Worked Problems in Designing a Nanobody Against a Bacterial RNA-Binding Protein

A phenylalanine on a target loop, flanked by a glutamate and a proline, is the most distinctive feature of this site: a greasy aromatic ring beside an acid. The target is an RNA-binding protein from Bacteria, and the sequence shown may be one domain of it. The binder is a nanobody.

Target sequence: MRTVSRMDYQPGCLARSLAGHDKGQYYVILSVDGERALLADGRTRTQGHPKRKNIRHIQVVKNCLVREFPVSDEELYARLKSFVECISGVGER
Starting nanobody, the first template: QVQLVESGGGSVQAGGSLRLSCAASGKGLSNYLFGWFRQAPGKEREGVAALLASNDFKYYADSVKGRFTVSLDNAKNTVYLQMNSLKPEDTALYYCAAVGRNVANFLSPSNYDYWGQGTQVTVSA

In silico complex, binder last:
Amino acid sequence: MRTVSRMDYQPGCLARSLAGHDKGQYYVILSVDGERALLADGRTRTQGHPKRKNIRHIQVVKNCLVREFPVSDEELYARLKSFVECISGVGER
Amino acid sequence: QVQLVESGGGSVQAGGSLRLSCAASGKGLSNYLFGWFRQAPGKEREGVAALLASNDFKYYADSVKGRFTVSLDNAKNTVYLQMNSLKPEDTALYYCAAVGRNVANFLSPSNYDYWGQGTQVTVSA
């Protein structure tokens, strides 16, 4: 068994942008192909119009925010918003 | 090298349930994506459900979401497909498949490297 850095880049994880004009914005990872991730937040970037970013420009904040797909963009956004508001009240996490 | 053996197929009336099993053998199975696919006579093989073993992430075709559940028993290296509320259009030969890399489309047959021989599911009206 090999212990990897926590927060492997996998579908369903919550990620935060580390660079670019969307720095600090949160997304759910829809899929990863090589080093590129498809990202959505259910509002500005829907699952039908996802954002593409290199994984080195995002940080995984929460594993398994969404455990299965498809979900509606409404549900995706609600889960993302609820968690982000929770961690804003807990500090730097 | 991964080997996959499906079982659990059979005949059932519409509205019924079946559970398919896929016994997997090989090394590094915790790093694999497992998929269930089906093919009706004269039709293209289509993705049904997928499960990523490392974090239990699941993906479903729209046509089966809410009716089918994919799961993994790590102790037995067996992937299950629980099929509820079955319809005649679910009739097909069902295949288990696996791939040891990340893919963008979880339900594309071309992304999977290893395949079982299939188990028949027949749903009568």
């Amino acid at each position: 068994m090999r212990t990897v850095s926590r927060m492997d880049y996998q579908p369903g994880c919550l990620a935060r942008s580390l660079a670019g004009h969307d720095k600090g914005q949160y997304y759910v990872i829809l899929s990863v192909d090589g080093e590129r991730a498809l990202l959505a937040d259910g509002r500005t970037r829907t699952q039908g119009h996802p954002k593409r970013k290199n994984i080195r420009h995002i940080q995984v904040v929460k594993n398994c925010l969404v455990r299965e797909f498809p979900v509606s963009d409404e549900e995706l956004y609600a889960r993302l918003k609820s968690f982000v508001e929770c961690i804003s009240g807990v500090g730097e996490r | 090298q991964v080997q996959l053996v499906e079982s659990g197929g059979g005949s059932v009336q519409a509205g019924g349930s079946l559970r398919l099993s896929c016994a997997a053998s090989g090394k590094g199975l915790s790093n694999y994506l497992f998929g269930w696919f089906r093919q009706a006579p004269g039709k293209e093989r289509e993705g049904v459900a997928a499960l990523l073993a490392s974090n239990d992430f699941k993906y479903y075709a729209d046509s089966v979401k809410g009716r089918f559940t994919v799961s993994l028993d790590n102790a037995k290296n067996t992937v299950y497909l629980q099929m509820n509320s079955l319809k005649p259009e679910d009739t097909a030969l069902y295949y288990c498949a696996a791939v040891g890399r990340n893919v963008a489309n979880f339900l594309s047959p071309s992304n999977y490297d290893y395949w079982g021989q299939g188990t028949q599911v027949t749903v009568s009206a």

Numbering runs sequentially along each chain. That phenylalanine is the target's F69, between E68 and P70. A second loop brings Y9, Q10 and P11, and a strand brings S31 and V32. In the starting model, the binder's CDR2 covers F69 and P11: F57 packs against P11, G12, R67 and F69, Y59 packs against F69, and L52, S54 and N55 meet Q10. K58 pairs backbone to backbone with R67 and F69. From CDR3, N102, A104 and F106 reach the strand and P11.

Structures and outcomes alike are computed, not measured: each change in binding reflects how a structure prediction model rates that variant's interface. Whether any of these designs really binds is unknown.

1. K58 sits in CDR2, facing the loop with R67 and E68. What does the mutation K58->Y do, trading a positive charge for an aromatic ring?
Prediction: affinity is lower with K58->Y, and the template stays. Lysine's backbone pairing with the target's R67 and F69 can no longer be read reliably, because tyrosine's placement is uncertain. Losing a positive charge near acidic E68 may contribute.

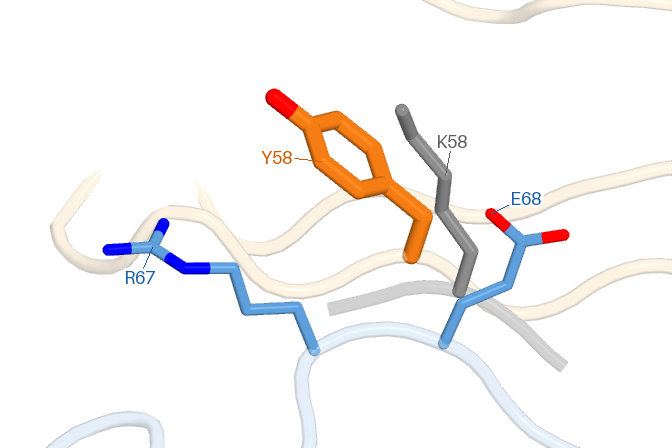
Close-up of K58->Y, with the old side chain gray, the new one orange and the target's R67 and E68 blue. Only one of the repeated predictions is pictured each time, with dashes for its possible hydrogen bonds; the text follows the consensus of the predictions, so the two can differ.

2. L52, also in CDR2, lies over the Q10 loop. What follows from L52->E, which puts a negative charge there?
Prediction: L52->E gives lower affinity, so the template is unchanged. Leucine packs against the target's Q10; the model offers no dependable position for glutamate. A likely reason is that a charged side chain gives up the nonpolar packing without finding a partner.

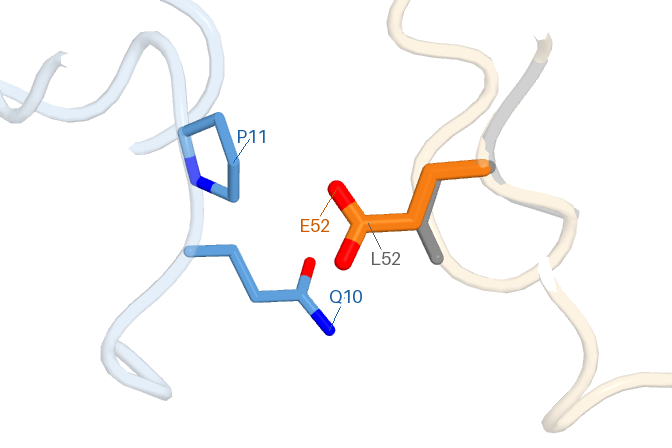
Close-up of L52->E, laid onto the earlier design's pose, with the target's Q10 and P11.

3. Three CDR2 mutations arrive together: L52->F/D56->L/F57->N. How does the variant compare?
Prediction: the triple variant has lower affinity and is set aside. Before, L52 packs on the target's Q10, F57 covers P11, G12, R67 and F69, and D56 only grazes R67. None of the three new side chains has a trustworthy placement. Swapping F57 for polar asparagine plausibly hurts, but the trial cannot separate the three.

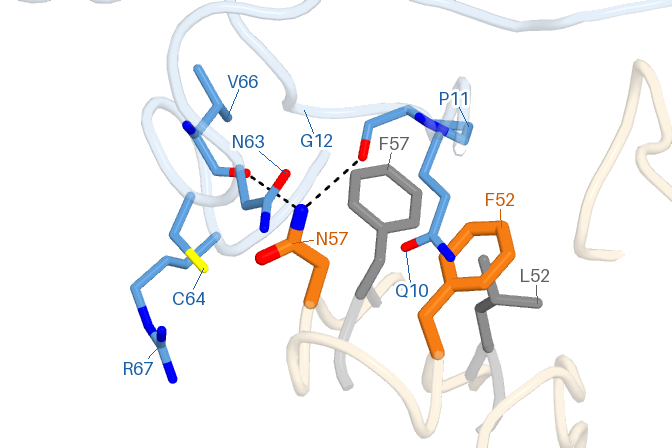
Close-up of F57->N and L52->F, with the target's Q10, P11, G12, N63, C64, V66 and R67.

4. What if F57 alone changes, as F57->D, from a large nonpolar ring to a small acid?
Prediction: F57->D lowers the expected affinity, and the template holds. Phenylalanine's packing on the target's P11, G12, R67 and F69 has no reliable replacement. An acid might seem suited to R67, but a charge probably fits poorly against P11 and F69.

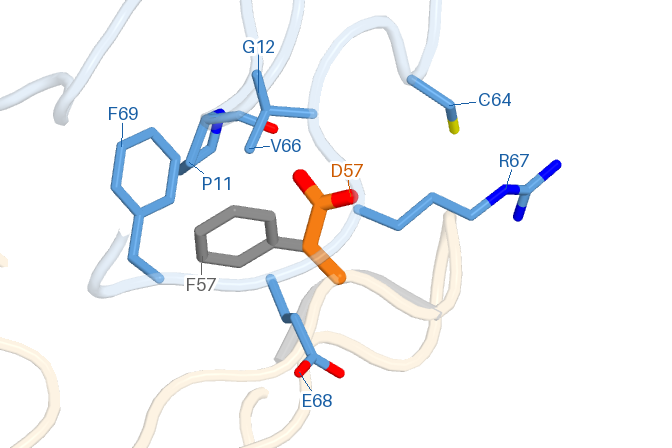
Close-up of F57->D, laid onto the earlier design's pose, with the target's P11, G12, C64, V66, R67, E68 and F69.

5. Back at position 52, L52->N replaces a nonpolar side chain with a neutral polar one. Does that matter?
Prediction: with L52->N, affinity is about the same, and the template is kept. Packing on the target's Q10 gives way to a hydrogen bond with that same residue. Elsewhere, F57 gains packing on V66 and E68 while F106 loses S31. Asparagine's polarity suits polar Q10, which may offset the lost packing.

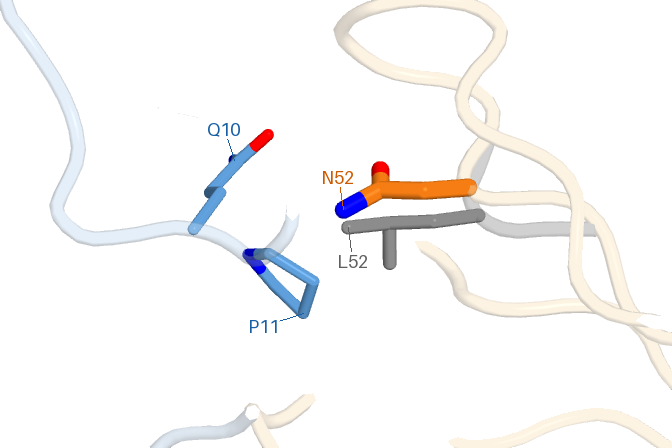
Close-up of L52->N, with the target's Q10 and P11.

6. Now S54->T/Y59->N/A104->S touches both loops: two positions in CDR2 and one in CDR3. What is the combined effect?
Prediction: this variant comes out lower in affinity, and the template does not change. S54's hydrogen bond to the target's Q10, Y59's packing on F69 and A104's packing on D33 all lack a confident successor. Losing the aromatic ring beside F69 is a plausible cost, though the mutations are not tested apart here.

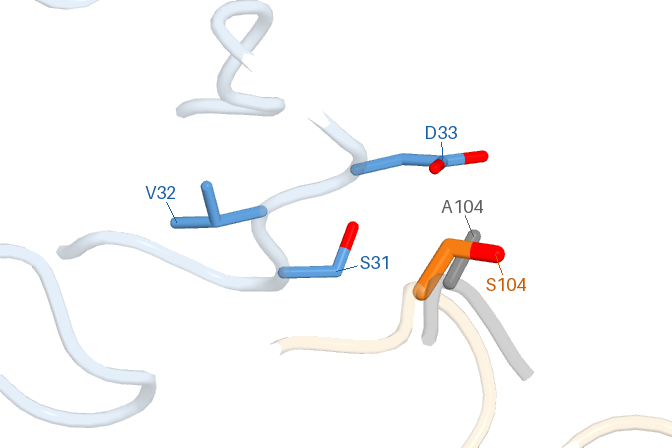
Close-up of A104->S, with the target's S31, V32 and D33.

7. F57->H keeps an aromatic ring but makes it polar. Is a ring enough?
Prediction: no, affinity is lower with F57->H, and the template remains. Histidine has no settled place over the target's P11, G12, R67 and F69, where phenylalanine packs. Like aspartate, it is more polar than phenylalanine, which may be what counts against it.

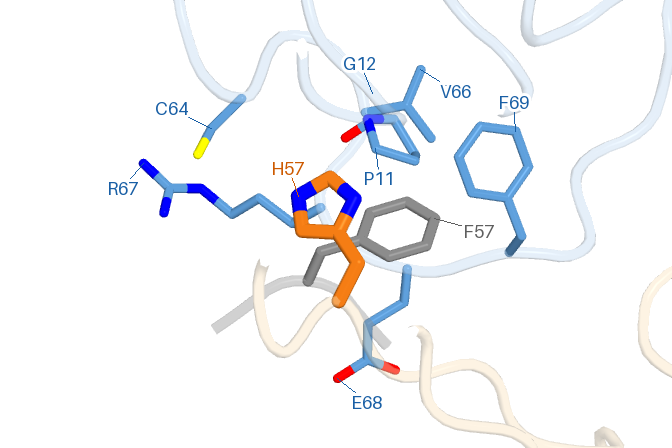
Close-up of F57->H, with the target's P11, G12, C64, V66, R67, E68 and F69.

8. F57->L does the reverse: the ring goes, the nonpolar character stays. What happens?
Prediction: affinity is higher, and F57->L is carried forward in the new template. Leucine still packs on the target's P11, R67 and F69, though contact with G12 goes and F106 loses S31. The contacts do not show why fewer of them rate better; the inference is only that this spot favors a nonpolar side chain and does not need a ring.

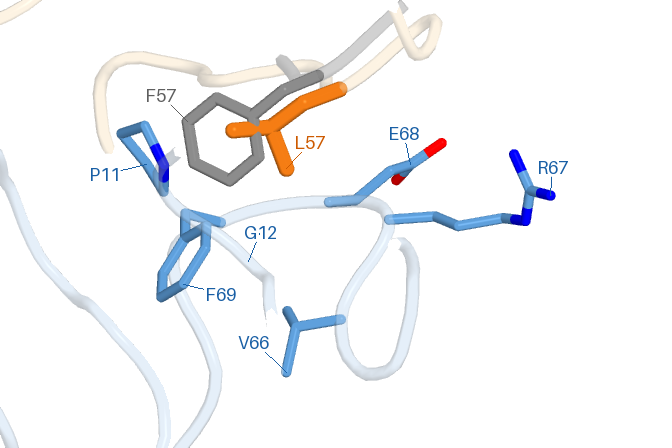
Close-up of F57->L, with the target's P11, G12, V66, R67, E68 and F69.

9. On the L57 template, CDR2 takes S54->L/N55->H/K58->L. How does it fare?
Prediction: affinity is much lower, and the template stands. S54 and N55 each hydrogen-bond to the target's Q10, and K58 pairs with R67 and F69 while packing on E68; no replacement is placed with confidence. The variant removes polar groups facing Q10 and a positive charge facing E68, but their shares cannot be divided.

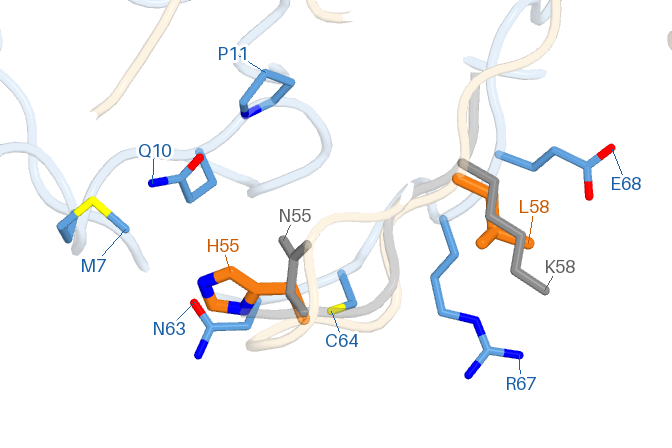
Close-up of K58->L and N55->H, with the target's M7, Q10, P11, N63, C64, R67 and E68.

10. What does S54->Y/L57->R/F106->L do, with two changes in CDR2 and one in CDR3?
Prediction: this variant is also much lower in affinity, leaving the template as it is. S54 bonds to the target's Q10, L57 packs on P11, R67 and F69, and F106 packs on P11; all three contacts become unreadable. Arginine at 57 brings a positive charge close to the target's R67, a plausible source of repulsion, yet the other two mutations may matter as much.

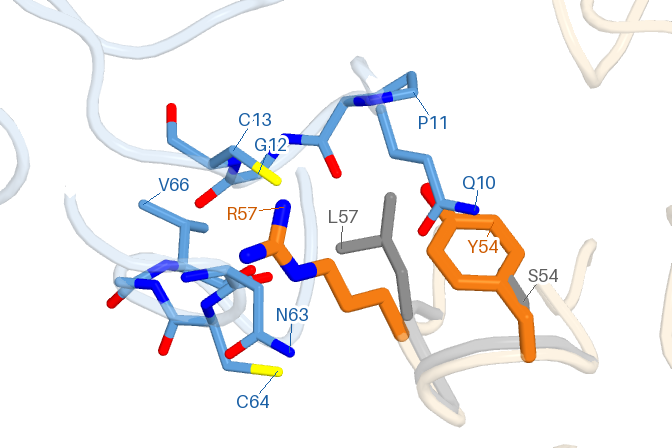
Close-up of L57->R and S54->Y, laid onto the earlier design's pose, with the target's Q10, P11, G12, C13, N63, C64, L65 and V66.

11. A104 in CDR3 sits by the strand with S31 and V32. What does A104->P change by itself?
Prediction: A104->P leaves affinity roughly level, so the template is retained. Alanine makes only slight contact with the target's S31, V32 and D33; proline lightly touches S31 and V32. With so little contact either way, a small effect is unsurprising.

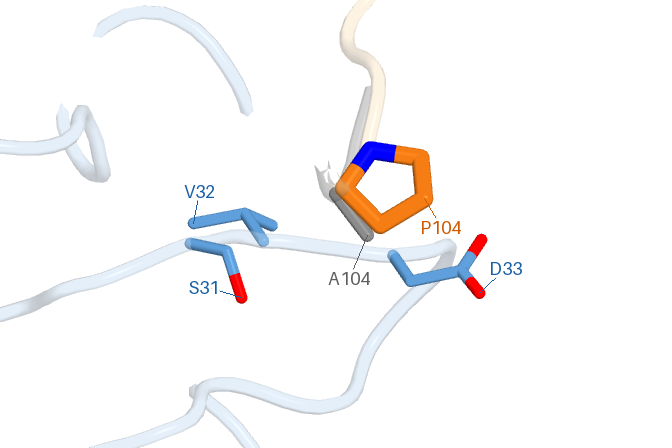
Close-up of A104->P, with the target's S31, V32 and D33.

12. L52->W puts a far larger aromatic side chain over the Q10 loop. Is bigger better here?
Prediction: L52->W alone lowers affinity, and the template is kept. Leucine's packing on the target's Q10 disappears, and tryptophan finds no steady contact in its place. Its bulk may simply not be accommodated in this template.

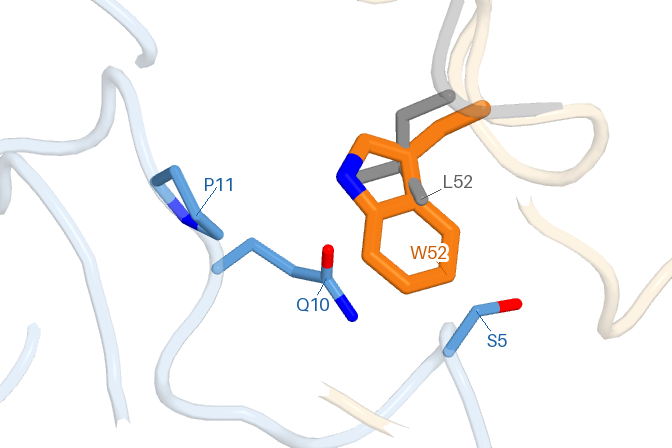
Close-up of L52->W, with the target's S5, Q10 and P11.

13. L52->I/D56->E/A104->E makes two conservative changes in CDR2 and adds an acid in CDR3. Which way does it go?
Prediction: affinity is nearly unchanged, and the template stays in place. I52 packs on the target's P11 instead of Q10, and E56 grazes R67 as D56 does. E104 sits near D33, a like charge, but forms a salt bridge with the target's R52; these opposing charge effects may roughly cancel.

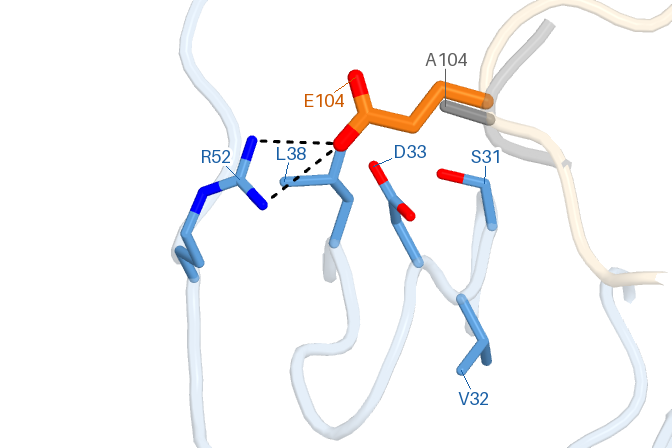
Close-up of A104->E, with the target's S31, V32, D33, L38 and R52.

14. Tryptophan returns with company in CDR3: L52->W/N102->Q/A104->P. Does the company matter?
Prediction: affinity is much higher, and all three mutations enter the new template. W52 now packs on the target's P11. Q102, replacing an asparagine that only brushes Y9 and V32, hydrogen-bonds to the backbone of R6 and Y9 and packs on R6 and V32. P104's backbone bonds to S31, and its side chain packs on D33. N55 trades its bond with Q10 for one to P11's backbone, and F106 regains S31. Glutamine's longer polar side chain may help it reach the backbone, but N102->Q is never tried alone, so the gain belongs to the combination.

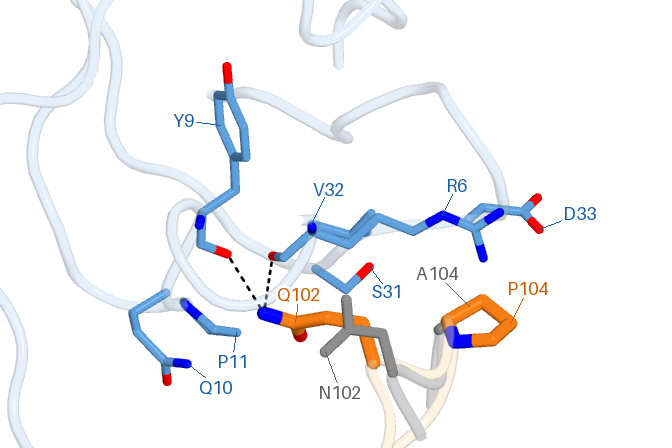
Close-up of N102->Q and A104->P, with the target's R6, Y9, Q10, P11, S31, V32 and D33.

15. In this template, K58->H swaps lysine for a smaller side chain that can still carry positive charge. What is the effect?
Prediction: K58->H makes little difference to affinity, and lysine stays in the template. Backbone pairing with the target's R67 and F69 persists, as does packing on E68. Histidine's polarity, and its possible charge near E68, may explain why it is tolerated.

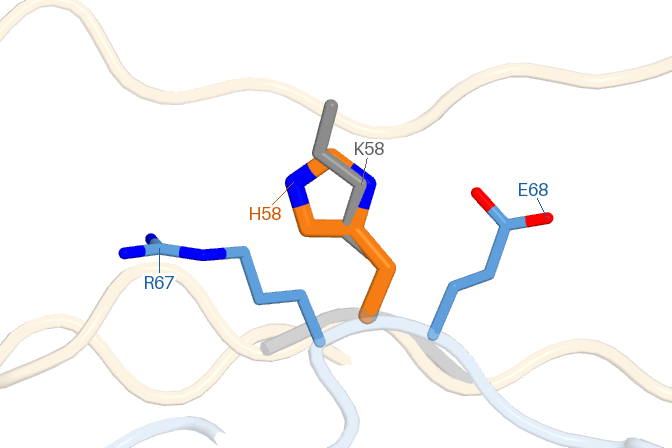
Close-up of K58->H, with the target's R67 and E68.

16. Y59 faces the target's F69. What does Y59->L do, keeping a nonpolar side chain but removing the ring and its hydroxyl?
Prediction: affinity is much lower with Y59->L, and the template is unchanged. Leucine still packs on F69, and the only listed loss is F106's contact with S31. These contacts do not account for so large a drop; losing an aromatic partner for F69 is a reasonable guess.

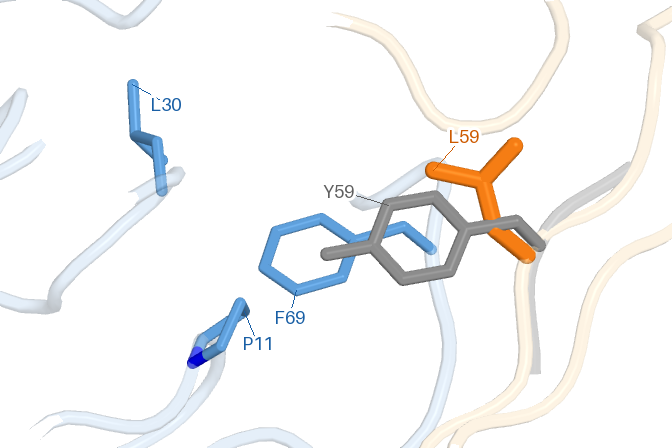
Close-up of Y59->L, with the target's P11, L30 and F69.

17. S54 hydrogen-bonds to the target's Q10. What does S54->P do, giving up that polar side chain?
Prediction: affinity is higher, and S54->P joins the template. P54 only skims M7 and Q10, but W52 now hydrogen-bonds to Q10, while Q102 packs on P11 and bonds to V32's backbone. F106 loses S31. The neighbors' new contacts may compensate for serine's lost bond.

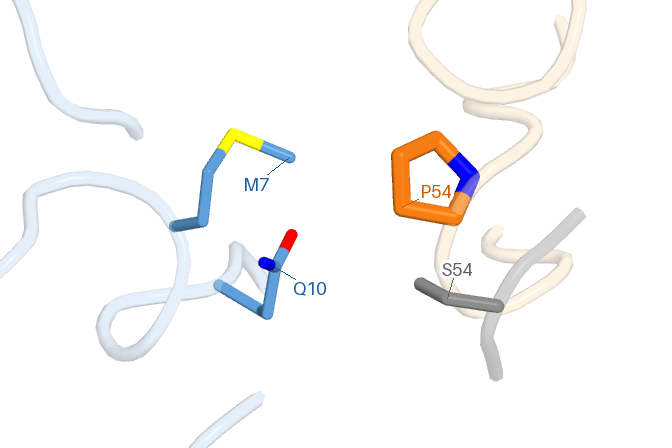
Close-up of S54->P, with the target's M7 and Q10.

The last template is the best design overall, with a predicted affinity much higher than the start's. It carries L52->W, S54->P, F57->L, N102->Q and A104->P.

Final nanobody: QVQLVESGGGSVQAGGSLRLSCAASGKGLSNYLFGWFRQAPGKEREGVAALWAPNDLKYYADSVKGRFTVSLDNAKNTVYLQMNSLKPEDTALYYCAAVGRQVPNFLSPSNYDYWGQGTQVTVSA

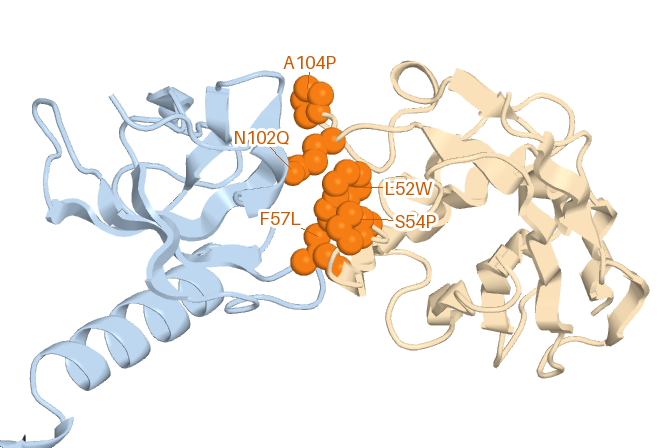
The whole final complex, target pale blue and binder pale orange, with the side chains that differ from the start as orange spheres.

What this target wants from a binder

The predictions favor a nonpolar side chain at binder position 57, against the target's P11, R67 and F69. Leucine rates above phenylalanine, while aspartate and histidine rate lower; asparagine and arginine also fail to help, though only in combinations.

Position 59 is best left as tyrosine, facing F69. Leucine there costs much even though it keeps the contact. At 58, lysine or histidine serves beside E68; tyrosine is worse, and leucine appears only in a poor combination.

Position 52 depends on its surroundings. Asparagine is tolerated and glutamate is not, while tryptophan is unfavorable alone but part of the strongest gain when Q102 and P104 accompany it. Proline at 104 is neutral alone, so glutamine at 102 or the cooperation among the three may matter most; the trials cannot say which. Proline at 54 helps once W52 is present.

In CDR3, the predictions favor a polar side chain at 102 that can bond to the backbone of Y9 and V32, with F106 kept against P11. Y60 and K65, which hold E68, F69 and P70, are never varied, so their importance is only suggested by their contacts. Above all, avoid placing charge at 57, and do not judge a large side chain at 52 apart from its neighbors.